The target was an AraC family transcriptional regulator from Klebsiella pneumoniae.

Target sequence: MRDALFDLCRRFADAHVDSSGVAVTPVPGITLVRALHPGDLQAAIARPLVAMLLQGRKSVTTGLASFDYGPGEAMVIAADVATTSQITEASQRFPYYALVLELDLAILRELQEAGPSRAG

Starting minibinder sequence: NFIYTEPGEGRIGAPIIIPDPDLEIVVEIIDETDDSVTIRLTRSRNGKEFIETLKIYEDDDGEIRFEFSVRRN

All structures and effects on binding described here were computed, and none was tested by experiment.

The first mutant carried P15→R and I18→S in strand 2 of the binder. P15 had rested on target F67 and shared a backbone hydrogen bond with target V76, while I18 only grazed target A78. The calculation favored the pair, which became the baseline. R15 kept proline's contacts and added a backbone hydrogen bond to target A74, and S18 stayed peripheral. Proline lacks a backbone NH, so replacing it plausibly improved strand pairing, although neither substitution was tried alone.

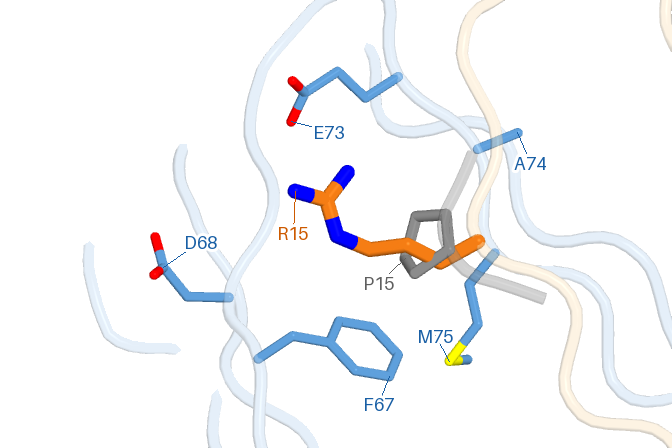
P15→R, with the old side chain in gray, the new one in orange, and target F67, E73 and A74 among the residues in blue. These views use one predicted model apiece and draw its polar contacts as dashes; the text counts only contacts that most of the models share.

I16→T changed a strand 2 residue lying against target V76, and F68→L a strand 6 residue touching target V27 and I30. Together they were predicted to be tolerated, and the baseline stood. T16 still met target V76, while L68 reached only target V27, suggesting that smaller side chains could cover enough of this surface.

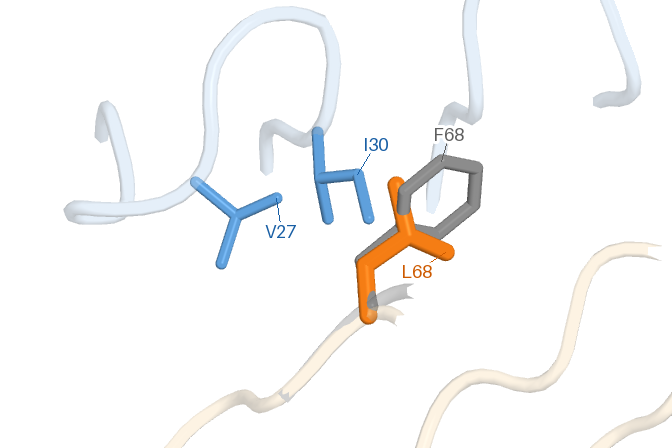
F68→L beside target V27 and I30.

Next came E32→Q in strand 3 and F66→Y in strand 6. E32 had touched target R2 and A4 and hydrogen-bonded to the backbone of target D3 and A4; F66 had contacted target F12, T25 and L32. The calculation showed no preference over the baseline. Q32 bonded to the backbone of target A4 and L5, and Y66 traded target L32 for P26, apparently even exchanges.

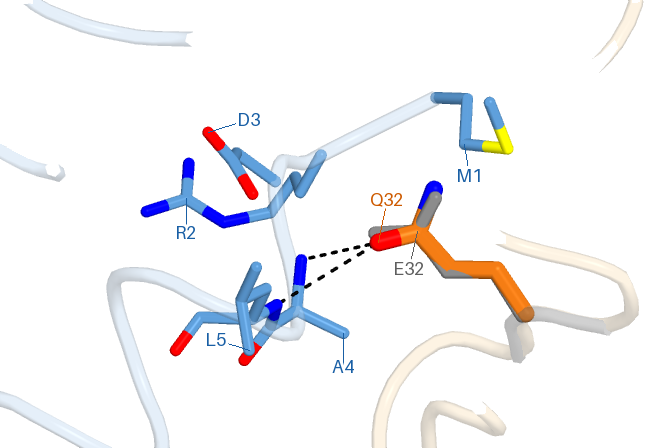
E32→Q near target residues M1 to L5.

I17→V in strand 2 was paired with I56→W in strand 5. I17 had nestled among target T62, F67, I77 and V81, and I56 had touched target L8. This mutant was strongly disfavored by the calculation. V17 preserved the backbone bonds to target V76 and A78 but packed only against target F67, while W56 reached target L8, C9, L32 and L99. Lost packing at 17, crowding at 56, or both may have been responsible.

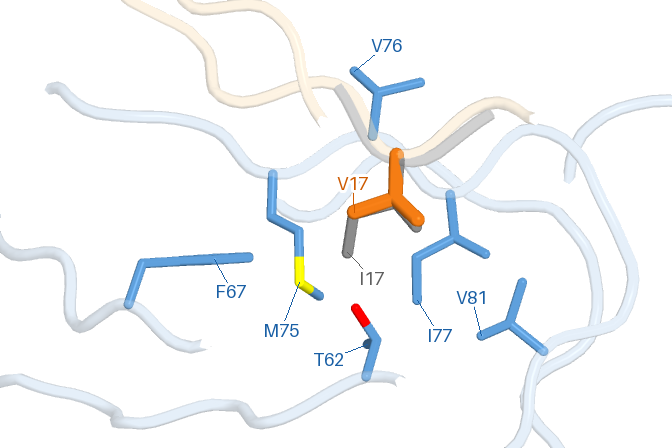
I17→V among target T62, F67, I77 and V81.

R45→A and I56→A shortened two side chains. In strand 4, R45 had lain against target L111 and Q112 and hydrogen-bonded to the target backbone at L111, Q112, A114 and P116; I56 had met target L8. The truncations were predicted to be tolerated but were not kept. A45 retained target L111, and A56 scarcely reached target L8. New bonds from binder N46 and K48 to the target backbone may have compensated.

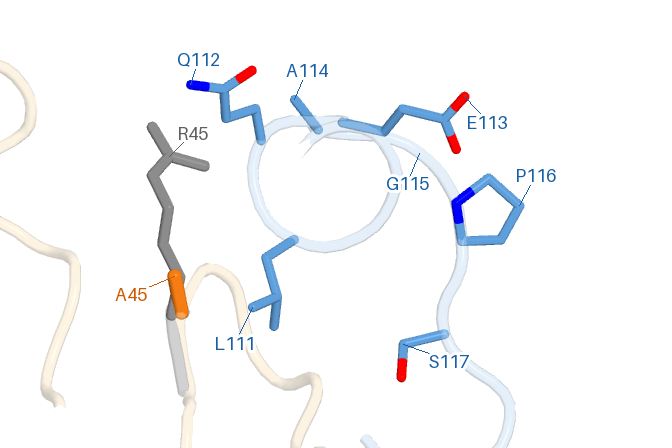
R45→A alongside target residues L111 to S117.

Another mutant combined R45→K, at the arginine bonded to the target backbone between L111 and P116, with F66→Y, at the ring touching target F12, T25 and L32. The predicted effect was neutral. K45 simply leaned on target L111, and Y66 again exchanged target L32 for P26. The arginine's hydrogen bonds therefore seemed to contribute little overall.

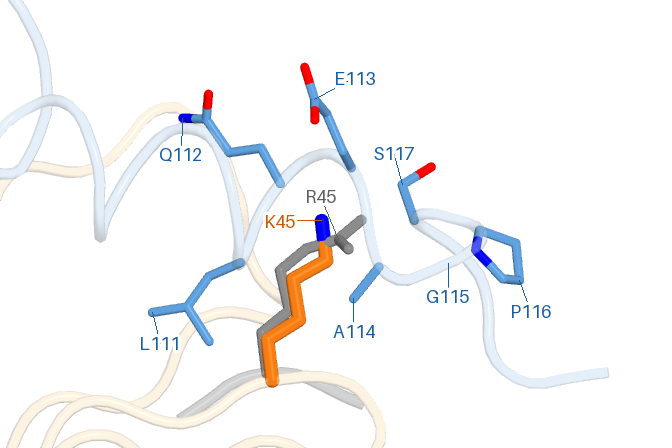
R45→K near target L111, Q112, A114 and P116.

A14→V in strand 2 and V27→N in strand 3 altered residues that had contacted target A74 and M52, respectively. The calculation neither favored nor disfavored them. Both new side chains made only glancing contacts, while binder G13 gained a backbone bond to target G72 and binder Y4 a hydrogen bond to target E73, perhaps offsetting the looser packing.

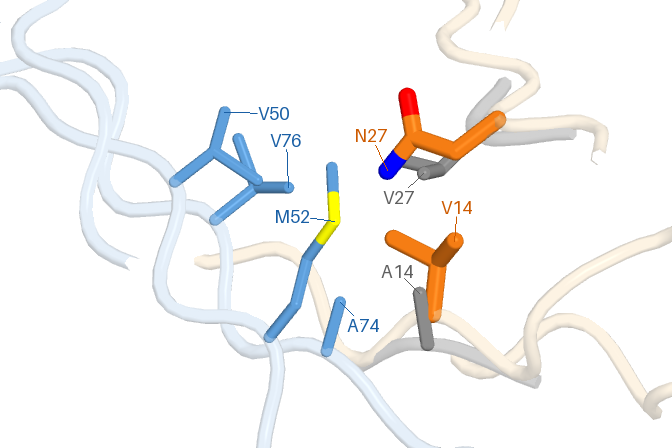
V27→N and A14→V with target V50, M52, A74 and V76.

Within strand 3, I25→S replaced a side chain resting on target V76, and E32→D shortened the one engaging target R2, D3 and A4. Both were predicted to be tolerated, leaving the baseline in place. S25 and D32 hardly reached those partners, which suggested that neither contact was essential.

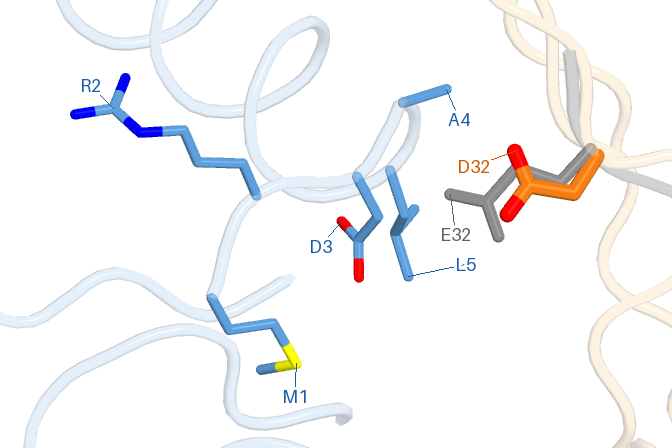
E32→D next to target R2, D3 and A4.

A14→P was made together with D20→E. A14 had sat against target A74, whereas the loop residue D20 had no steady partner. The combination was predicted to be damaging. P14 only brushed target V76, as E20 did target A79, and the backbone bonds from binder G13 to target A74 and from binder I17 to target A78 disappeared. Since valine had been tolerated at 14, proline's constrained backbone was the likely cause, though it was not tried alone.

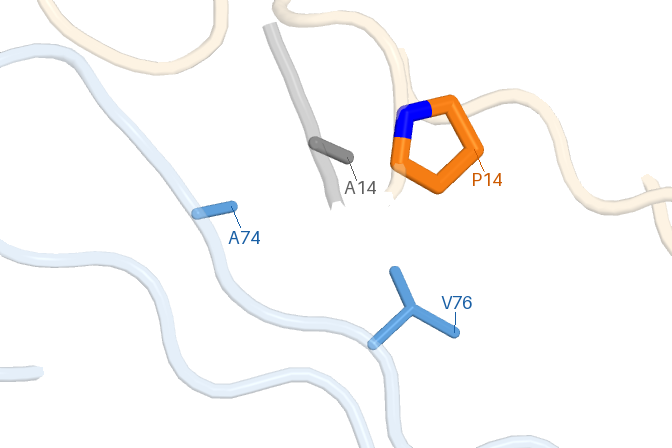
A14→P beside target A74 and V76.

S44→R changed a strand 4 residue that skimmed target L111, and F50→E a strand 5 ring covering target I107, E110 and L111. The calculation placed this mutant level with the baseline. R44 found no lasting contact, and E50 kept only target I107. The contacts did not explain why losing the ring cost so little.

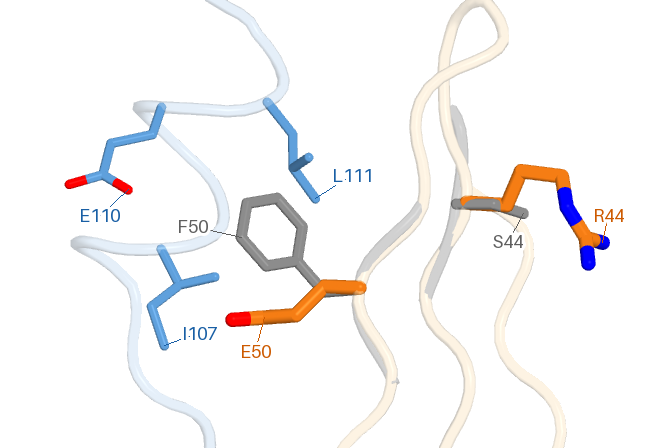
F50→E and S44→R with target I107, E110 and L111.

The loop substitution N46→S was joined by F68→Y. N46 had touched target A114 and bonded to its backbone, and F68 had lain on target V27 and I30. No appreciable change was predicted. S46 stayed against target A114 without the bond, and Y68, like the earlier leucine, held only target V27, so the lost contacts appeared dispensable.

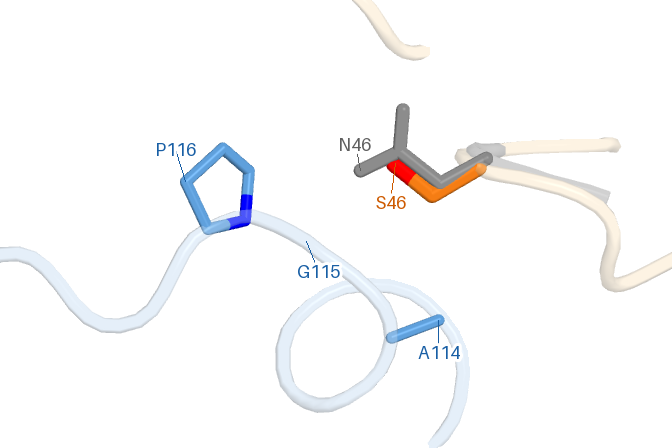
N46→S near target A114, G115 and P116.

I12→V trimmed a loop residue contacting target M52 and E73, while I64→N put an amide in strand 6, where isoleucine had met target L8, R11 and F12. The pair was predicted to be tolerated, without advantage. V12 retained target E73; N64 retained target F12 and hydrogen-bonded to the backbone of target L8, possibly making up for some hydrophobic contact.

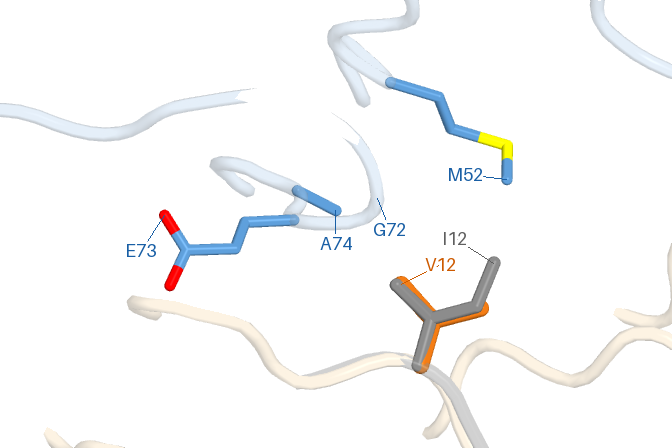
I12→V with target M52, G72, E73 and A74.

R43→Q and R45→Y replaced two arginines in strand 4. R43 had lain on target L103 and I107, and R45 on target L111 and Q112, with bonds to the nearby backbone. This mutant was predicted to be advantageous, and both substitutions entered the baseline. Q43 made only light contacts, while Y45 covered target L111 and Q112 without the hydrogen bonds. Elsewhere, binder R15 gained a salt bridge to target E73. An aromatic ring may have suited the end of this largely hydrophobic helix better than alanine or lysine had, but removing the charge at 43 could also have helped.

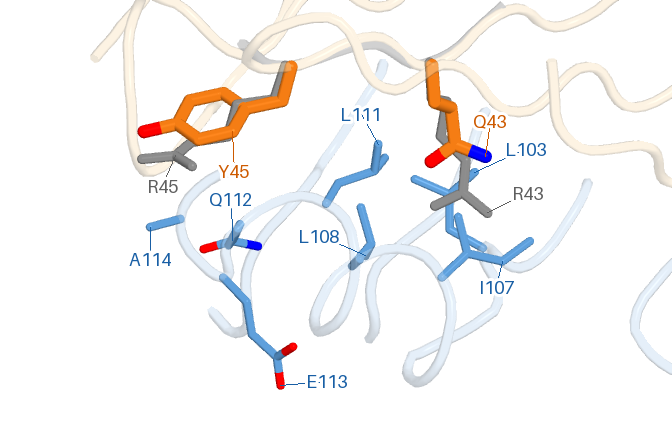
R45→Y and R43→Q against target L103, I107, L108, L111 and Q112.

On that baseline, I17→L was combined with E58→Q. I17 had contacted target T62, F67 and I77, and E58 in strand 5 had formed a salt bridge with target R11. The calculation was indifferent to the change. L17 kept its backbone bonds and settled against target T62 and V81, while Q58 hydrogen-bonded to target R11. Each probably preserved enough of its predecessor's role.

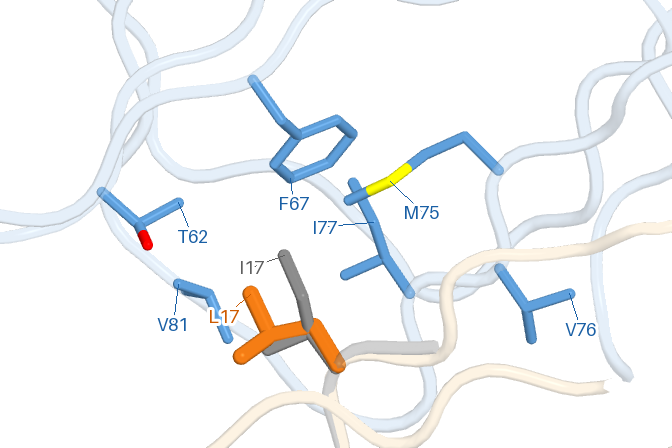
I17→L among target T62, F67, I77 and V81.

R15→Q came with I29→L in strand 3. R15 had touched target F67, paired with the charge of target E73 and made backbone bonds to target A74 and V76; I29 had just reached target L5. Predicted binding was essentially unchanged. Q15 gave up only the salt bridge, implying that this charge pair mattered little, and L29 sat more closely against target L5.

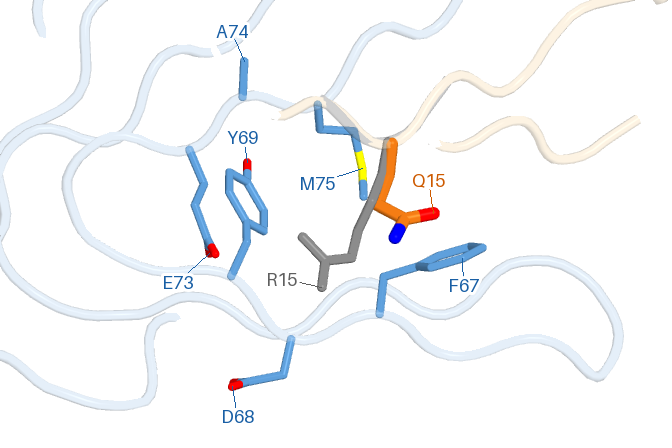
R15→Q near target F67, E73 and A74.

I56→R changed the residue resting on target L8, and R72→Y the strand 6 residue salt-bridged to target E110. The mutant was predicted to be severely damaging. No reliable bound arrangement emerged, so its contacts could not be read. Forcing a long, charged side chain into hydrophobic surroundings at 56 was a plausible cause, although the substitution at 72 may have contributed.

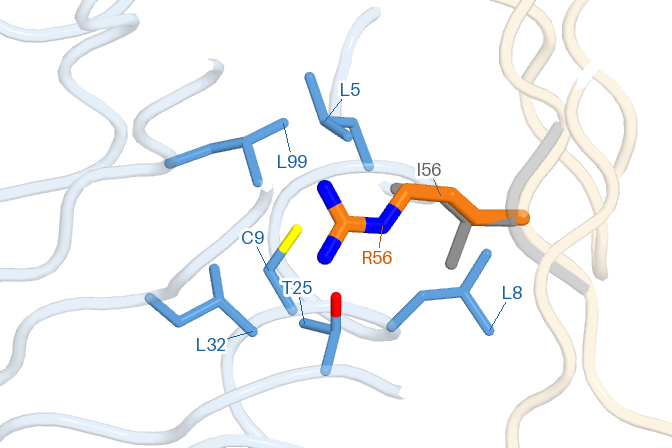
I56→R with target L5, L8, C9, L32 and L99.

R15→A removed the long side chain contacting target F67 and E73, and F50→E the ring over target I107, E110 and L111. They were predicted to be tolerated and were not carried forward. A15 still touched target F67 and kept the backbone bonds to target A74 and V76, supporting the idea that this position worked mainly through its backbone. E50 only grazed target D104 and I107, and binder R72 lost its salt bridge at no evident cost.

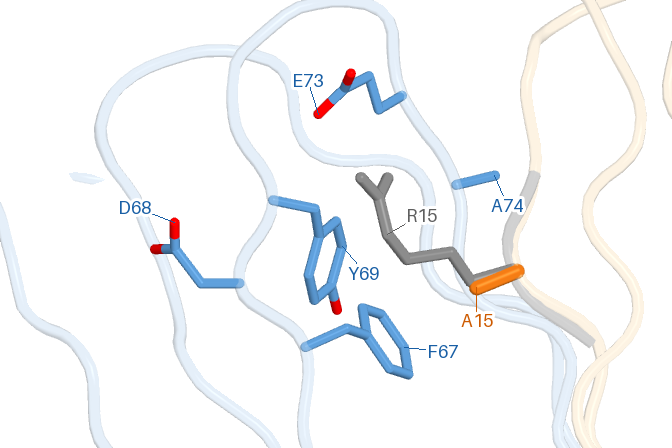
R15→A beside target F67, E73 and A74.

The design most favored overall carried P15→R, I18→S, R43→Q and R45→Y. It was predicted to bind better than the starting design, and its interface was modeled with confidence.

Final sequence: NFIYTEPGEGRIGARIISPDPDLEIVVEIIDETDDSVTIRLTQSYNGKEFIETLKIYEDDDGEIRFEFSVRRN

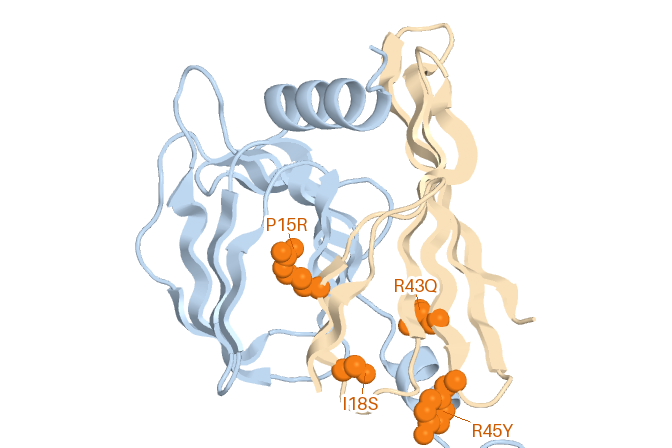
The final complex, with the target in pale blue, the binder in pale orange and side chains that differ from the start as orange spheres.

Against this target, the predictions favored backbone pairing of binder positions 13, 15 and 17 with target A74, V76 and A78. Arginine, glutamine and alanine all served at 15, and isoleucine or leucine at 17. Beyond that strand, binder I56, I64 and an aromatic residue at 66 covered the hydrophobic patch around target L8 and F12, though alanine at 56 and asparagine at 64 were tolerated. Tyrosine at 45 together with glutamine at 43 was preferred over the target helix bearing I107 and L111, while individual salt bridges appeared optional. The substitutions to avoid, each inferred from paired changes, were proline at 14 or 15, a very bulky or positively charged residue at 56, and possibly a shorter side chain at 17.